Our target is bS6, a protein of the small ribosomal subunit, here from an unclassified member of the Caldilineaceae. The site is a face of beta strands with neighbouring loops and a helix, and our binder is a nanobody.

Here is the target: MGRVQTRGRSGGLMSADTRTYELVYVLPPELRDLELENAHQEVLQVIDRNDGKIVFENSWGIRKLAYPIDKKTEGHYTMLHIDLDPSKVVDVERLLNLSENVMRYLIIRDPVA

And here is the starting design: DVQLVESGGGSVQAGGSLRLSCAASGKPIDEFIMGWFRQAPGKEREGVAAGVAFLDLTYYADSVKGRFTVSLDNAENTVYLQMNSLKPEDTALYYCAAYDVREGGFSHLNDVDYWGQGTQVTVSS

A model of the two together, with the target as the first chain:
């Protein structure tokens, strides 16, 4: 989990057909221990299934939501930097939308870089 | 149908402060990533700051970190850029931008979906 390789923003791309994205996802606050780890691994498998590579991972822990989702006011936030073919982003989105444990997610290229 | 209208630009001496506003209409701002871009004469447009209201996330260009703060007001459907410790190099036309967020999840692949007309900021030494 904390063993992913960290890469700088400008130096991370390995091929012309991939881009680096930031993925932030939110898991339910009641998940603990094994359940939380399994939910996290499910997200990583979505990325791996689409030939994505985890470049950097940071757990931000429990954070408050700006407004409630399904009566929940907080969740476990995780931020990933991933190398992914742009054509695969829609497939990752679709699979994340189907994931029962993913409350919210955001996949972006750096909006200010 | 979506419109972004910037205001609050003007002239100020170096070290001063300005607050830009961007009023959005057509859709709630929590359905966007709201951003600020700027373009100085003879330069390419560059990103300055962005906010994701719904996740309470903010992003800043290195050149403005610690001096600029983006904030979002869902009730007024408005995004703000508080600019402190202004420098002459901050002189530019500032644009509000919105990246439309997809149903069911929030993702944005590429280009800004909506632009404002811009508001001029001039910082004199």
């Amino acid at each position: 989990m904390g063993r992913v390789q960290t890469r700088g923003r400008s130096g991370g791309l390995m091929s012309a057909d991939t881009r680096t994205y930031e993925l932030v996802y939110v898991l339910p606050p009641e998940l603990r221990d094994l359940e939380l780890e399994n939910a996290h691994q499910e997200v990583l498998q979505v990325i791996d299934r689409n030939d994505g590579k985890i470049v950097f991972e940071n757990s931000w822990g429990i954070r408050k939501l700006a407004y409630p989702i399904d009566k929940k006011t907080e969740g476990h936030y995780t931020m990933l930097h991933i190398d992914l073919d742009p054509s695969k982003v829609v497939d990752v989105e679709r699979l994340l939308n189907l994931s029962e444990n993913v409350m919210r997610y955001l996949i972006i290229r750096d909006p200010v870089a | 149908d979506v419109q972004l209208v910037e205001s609050g630009g003007g002239s100020v001496q170096a070290g001063g402060s300005l607050r830009l506003s961007c009023a959005a209409s057509g859709k709630p701002i929590d359905e966007f990533i709201m951003g600020w871009f700027r373009q100085a004469p003879g330069k390419e447009r560059e990103g300055v700051a962005a906010g994701v209201a719904f996740l309470d996330l903010t992003y800043y260009a290195d050149s403005v970190k610690g001096r600029f703060t983006v904030s979002l007001d869902n009730a007024e459907n408005t995004v703000y850029l508080q600019m402190n410790s202004l420098k002459p190099e901050d002189t530019a036309l500032y644009y509000c931008a919105a990246y439309d967020v997809r149903e069911g999840g929030f993702s944005h692949l590429n280009d800004v979906d909506y632009w404002g007309q811009g508001t001029q900021v001039t910082v004199s030494s």

Numbering runs sequentially along each chain, without an antibody scheme. Every structure and outcome we discuss is computed rather than measured.

## Mutant 1

We begin with Y59Q, F106L and L109E. The binder's Tyr59, in CDR2, hydrogen-bonds to target Glu22 and rests against Ile108 and Pro111. In CDR3, Phe106 and Leu109 only graze the target.

So, this mutant versus the start: it is predicted to bind far more weakly. No reliable pose emerges. Losing the tyrosine's contacts is a plausible cause, though three things change together.

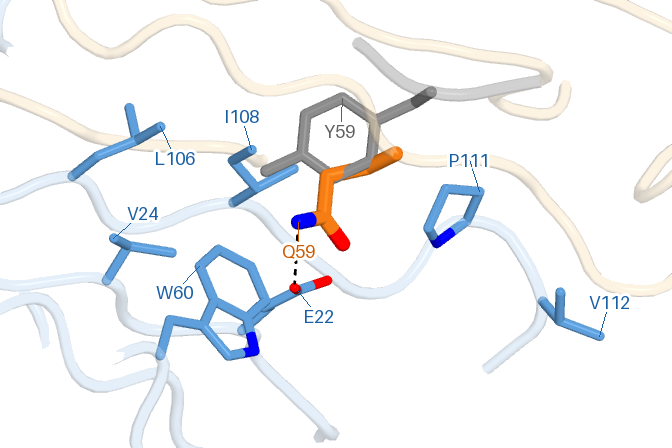
Y59Q near target Glu22, Ile108 and Pro111, with the old side chain gray, the new one orange and target residues blue. Throughout, dashed lines are the polar contacts of just the one model drawn; only those that persist from model to model count as bonds in the text.

## Mutant 2

Next come V52I and R102N. The binder's Val52, in CDR2, sits against target Leu106, while Arg102 in CDR3 has no lasting partner.

By the model's account, the pair appears to compromise binding. The pose is too uncertain to tell us why, and we keep the starting design.

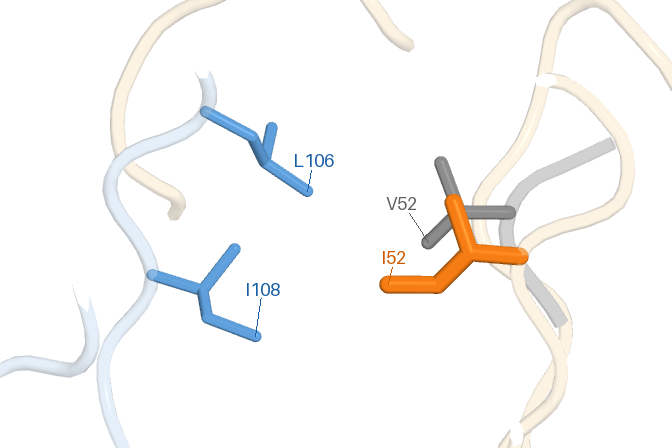
V52I beside target Leu106 and Ile108.

## Mutant 3

Now take F54E, F106L and S107E. In CDR2, Phe54 leans on target Tyr67 and Arg104. The binder's Phe106 and Ser107 both brush target Ile107.

This trio strengthens predicted binding, and we carry it forward. Glu54 forms a salt bridge with target Arg104, the binder's Leu106 meets target Ile108, and its Glu107 makes only glancing contacts. Pairing opposite charges probably helps, though we cannot isolate that effect.

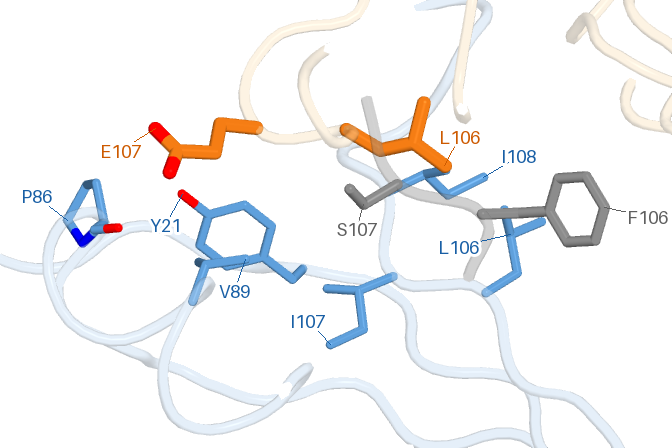
F106L and S107E near target Tyr21, Pro86 and Ile108, with the old binder laid onto the new pose.

## Mutant 4

Here we have V52Y and G104I. The binder's Val52 touches target Leu106, and Gly104 in CDR3 has no consistent contact.

With both present, the binder's hold is expected to tighten, so both stay. Tyr52 still meets target Leu106, Ile104 skims target Glu93, and the binder's Leu106 leaves target Ile108. The ring may cover the target's leucine better, but the contacts do not settle it.

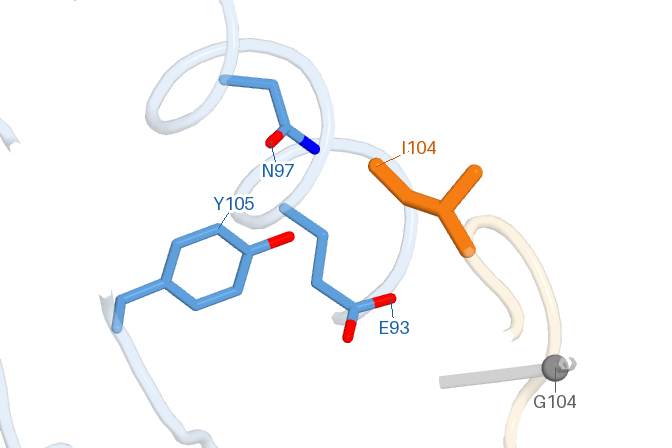
G104I near target Glu93, Asn97 and Tyr105, with the old binder laid onto the new pose.

## Mutant 5

A53Y changes a CDR2 alanine that just reaches target Ala66.

The outcome is a predicted gain in binding, making this the best design so far. Tyr53 lies against target Ala66 and Tyr67, so its ring probably covers loop surface that a methyl group leaves open.

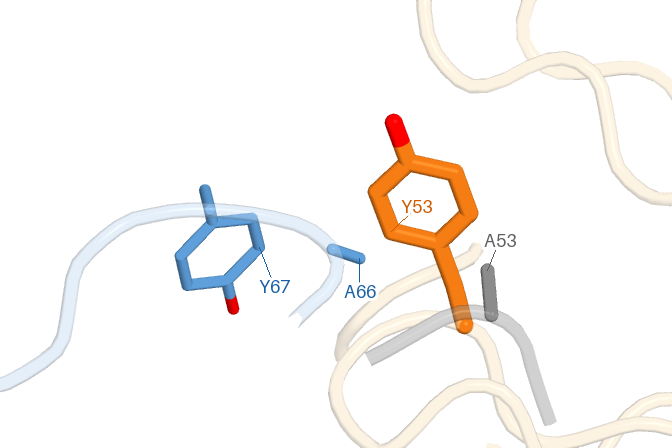
A53Y beside target Ala66 and Tyr67.

## Mutant 6

Consider D30I, Y52W and E54F. Asp30 in CDR1 grazes target Tyr67, and Tyr52 covers target Leu106. Besides its salt bridge, the binder's Glu54 now hydrogen-bonds to target Tyr67 and, backbone to backbone, to Ala66.

So, against the best design so far, predicted binding is much weaker, with no dependable pose. Removing the charge pair could be responsible, as could the bulk of tryptophan.

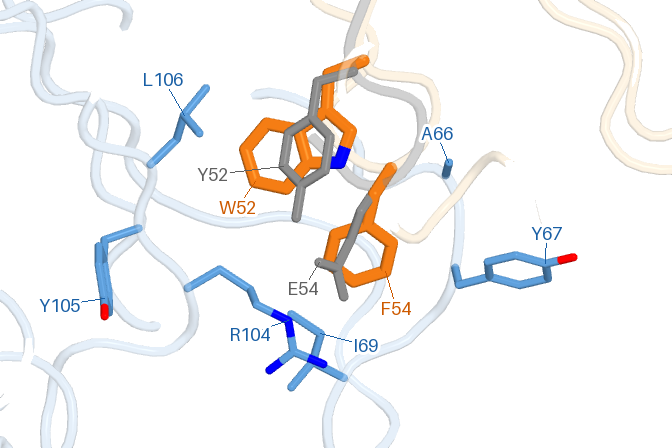
E54F and Y52W near target Tyr67, Arg104 and Leu106.

## Mutant 7

L57V shortens a CDR2 side chain that rests on target Val24 and Trp60.

In the calculation, this appears to compromise binding. Val57 keeps Trp60 but loses Val24, the pose shifts, and the binder's Val101 comes off target Leu106. Valine seems too short to span this hydrophobic patch.

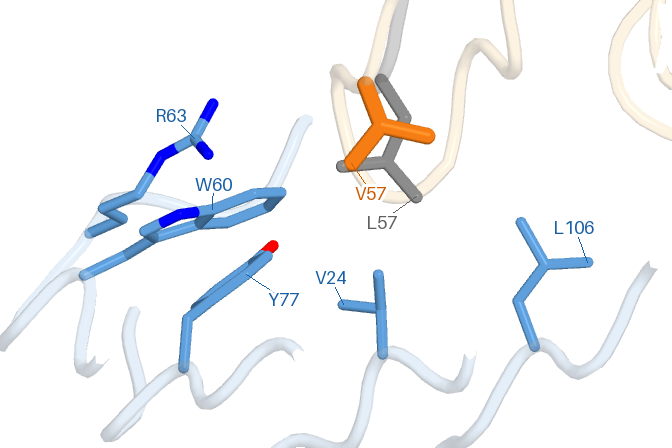
L57V beside target Val24 and Trp60.

## Mutant 8

Nearby in CDR2 is L55R. Leu55 lies against target Arg104 and makes a backbone hydrogen bond to target Tyr77.

The substitution greatly weakens predicted binding. The model cannot place the binder with confidence, but a long, positive side chain probably fits poorly beside the target's own arginine.

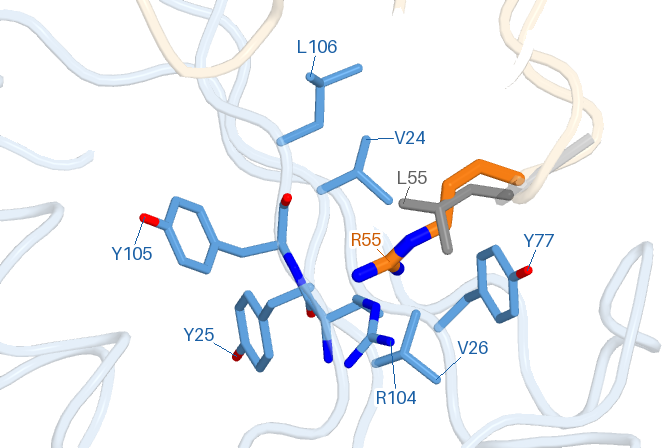
L55R near target Val26, Tyr77 and Arg104, with the mutant laid onto the earlier design's pose.

## Mutant 9

We turn to D30T, Y52L and Y99V. The binder's Asp30 skims target Tyr67, its Tyr52 meets target Leu106, and Tyr99 in CDR3 hydrogen-bonds to the backbone of target Pro111.

With these in place, the hold is expected to loosen sharply. The binder shifts: Thr30 settles against target Tyr67, and binder Leu106 gains a backbone hydrogen bond to target Glu93. However, Leu52 hardly reaches target Leu106, Val101 loses it, and Val99 finds no stable partner. Those losses presumably outweigh the gains.

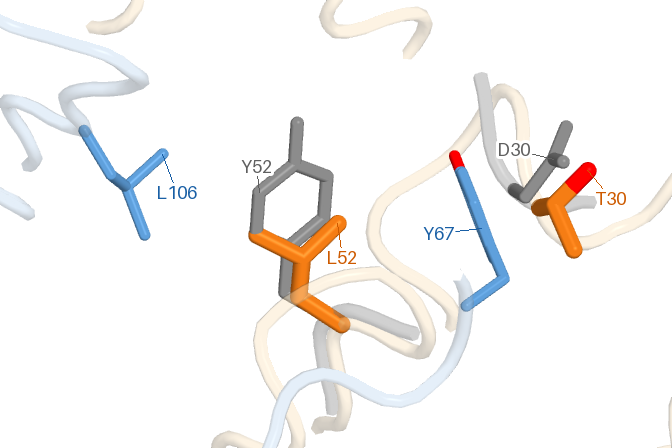
D30T and Y52L beside target Tyr67 and Leu106.

## Mutant 10

Now for Y53A, E54L and H108D. The binder's Tyr53 covers target Ala66 and Tyr67, its Glu54 pairs with target Arg104, and His108 in CDR3 has no regular contact.

The outcome is a loss of predicted binding. Ala53 only brushes target Ala66, and Asp108 only brushes target Arg109. Leu54 fits against target Tyr67, Ile69 and Arg104 but cannot form a salt bridge. New contacts, from Asp30 to target Tyr67 and from Glu107 to target Ser87, apparently fail to compensate.

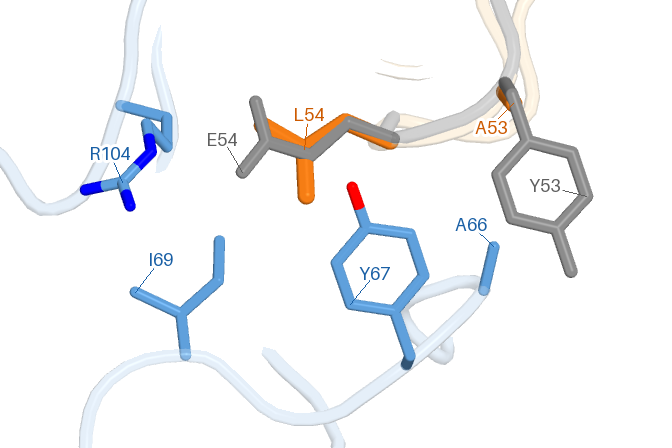
E54L and Y53A near target Ala66, Tyr67, Ile69 and Arg104.

## Mutant 11

L106M alters a CDR3 leucine that currently has no firm contact.

So, this mutant versus the best design so far: they are predicted to bind about equally. Met106 merely grazes target Val89, probably too little to matter, and we keep leucine.

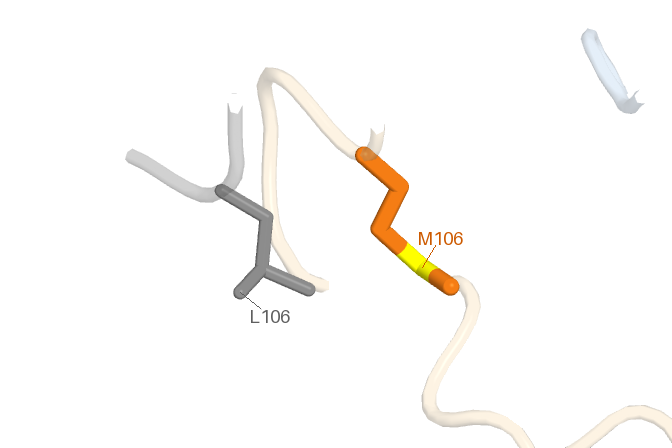
L106M, with the old binder laid onto the new pose and no target residue close enough to draw.

## Mutant 12

Take L55M, Y59Q and E107S. The binder's Leu55 and Tyr59 hydrogen-bond to target Tyr77 and Glu22 respectively, the former through backbone, while its Glu107 skims target Pro86.

By the model's account, the combination appears to compromise binding severely, and no trustworthy pose remains. Both mutants containing Y59Q fare badly, which suggests the tyrosine matters, although neither isolates it.

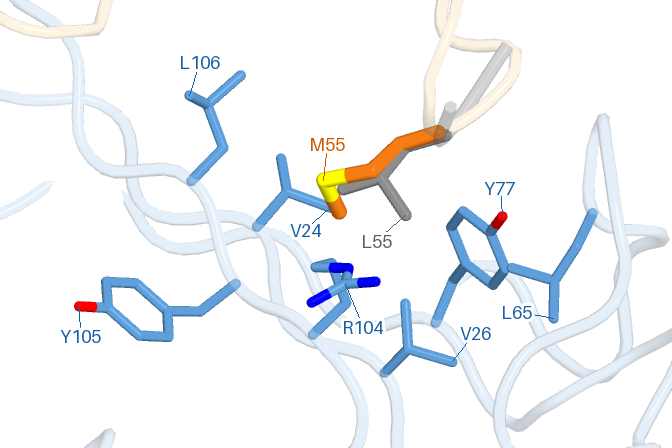
L55M near target Val26, Tyr77 and Arg104.

## Mutant 13

Next are L57M, V101T and R102S. The binder's Leu57 spans target Val24 and Trp60. In CDR3, Val101 rests on target Leu106 and Arg102 brushes target Tyr67.

Together they greatly weaken modelled binding. Met57 keeps both partners, but Thr101 and Ser102 disengage, the pose moves, and Glu54 no longer lies snugly against target Arg104. A polar threonine may suit the target's leucine poorly.

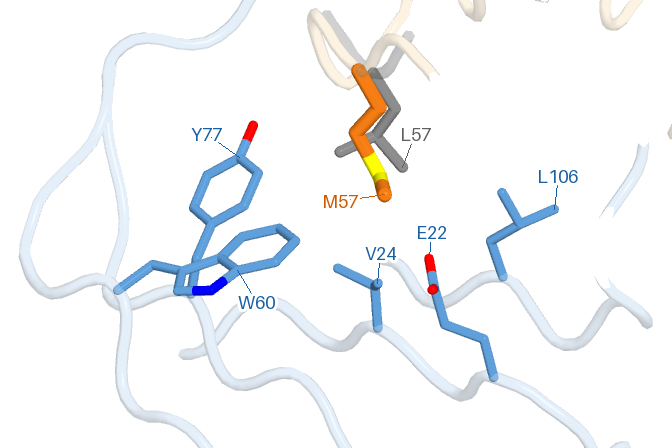
L57M near target Val24, Trp60 and Tyr77.

## Mutant 14

Here come Y52V, E54F and N110D. The binder's Tyr52 meets target Leu106, and its Glu54 bonds to target Ala66, Tyr67 and Arg104. Asn110 in CDR3 touches target Ile108 and hydrogen-bonds to the backbone of Arg109.

With all three present, the hold is expected to loosen greatly. Val52 and Phe54 still touch the target, but the polar bonds at 54 vanish and Asp110 only grazes target Arg109. The binder shifts, and its Tyr99 loses the bond to target Pro111. Packing alone seems a poor replacement for these polar links.

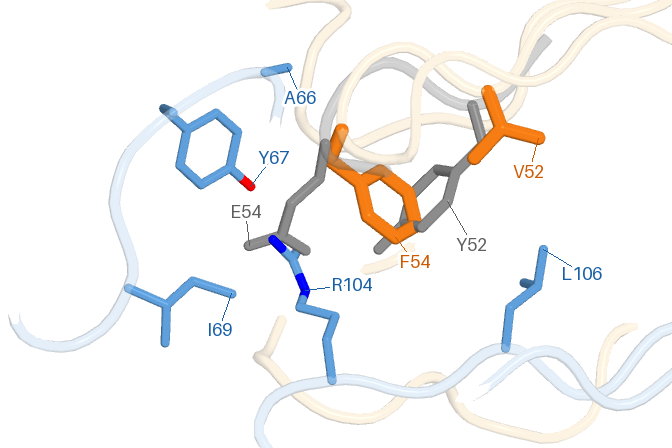
E54F and Y52V near target Tyr67, Arg104 and Leu106.

## Mutant 15

Consider E31D and L109F. Glu31 in CDR1 has no lasting contact, while Leu109 in CDR3 sits against Val89 on the target's helix.

The outcome is a loss of computed binding. Asp31 remains unengaged, and Phe109 only skims target Arg19 and Arg109. Giving up a hydrophobic contact is the likely cost.

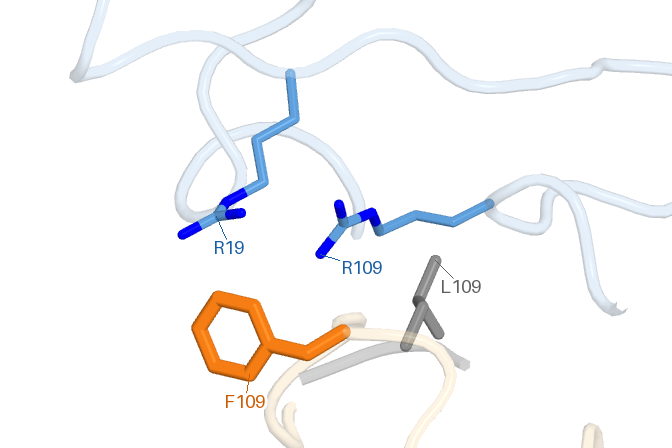
L109F near target Arg19 and Arg109, with the old binder laid onto the new pose.

## Mutant 16

I104R, G105S and L106Y change three consecutive CDR3 residues, none in steady contact with the target.

So, against the best design so far, this mutant is predicted to bind tighter, and we keep it. The binder's Arg104 forms a salt bridge with target Glu93, its Tyr106 rests on target Val90, and Ser105 stays free. Both new contacts with the helix may contribute.

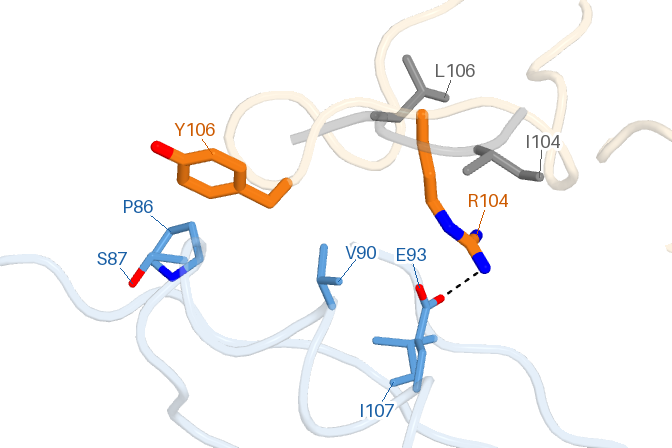
L106Y and I104R near target Val90 and Glu93, with the old binder laid onto the new pose.

## What this target wants

Mutant 16 is our best design overall, predicted to bind far better than the start. It carries V52Y, A53Y, F54E, G104R, G105S, F106Y and S107E.

Here is its sequence: DVQLVESGGGSVQAGGSLRLSCAASGKPIDEFIMGWFRQAPGKEREGVAAGYYELDLTYYADSVKGRFTVSLDNAENTVYLQMNSLKPEDTALYYCAAYDVRERSYEHLNDVDYWGQGTQVTVSS

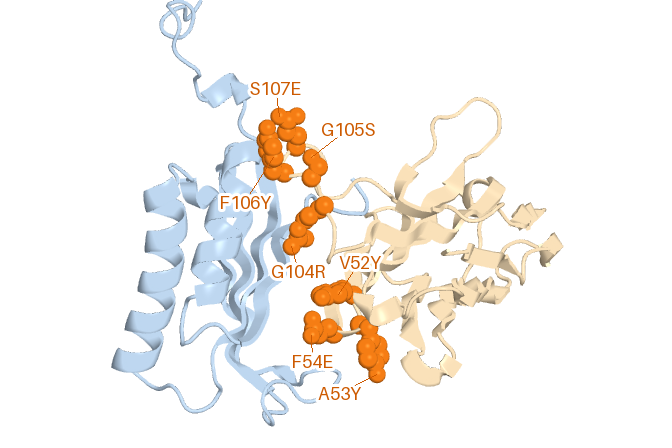
The whole final complex, with the target pale blue, the binder pale orange and side chains that differ from the start as orange spheres.

The predictions favor an interface built around CDR2. They prefer tyrosines at binder positions 52, 53 and 59, facing target Leu106, Tyr67 and Glu22 respectively. They also favor glutamate at 54 to pair with target Arg104, leucine at 55 beside that arginine, and leucine at 57 across target Val24 and Trp60.

In CDR3, they favor hydrophobic Val101 and Leu109, Tyr99 and Asn110 for their ability to hydrogen-bond to the target's backbone, and arginine at 104 with tyrosine at 106 against the helix.

The clearest evidence comes from single substitutions, which favor tyrosine over alanine at 53 and argue against arginine at 55 or valine at 57. More tentatively, the combined substitutions warn against removing the binder's charge at 54 or replacing its tyrosines at 52 and 59.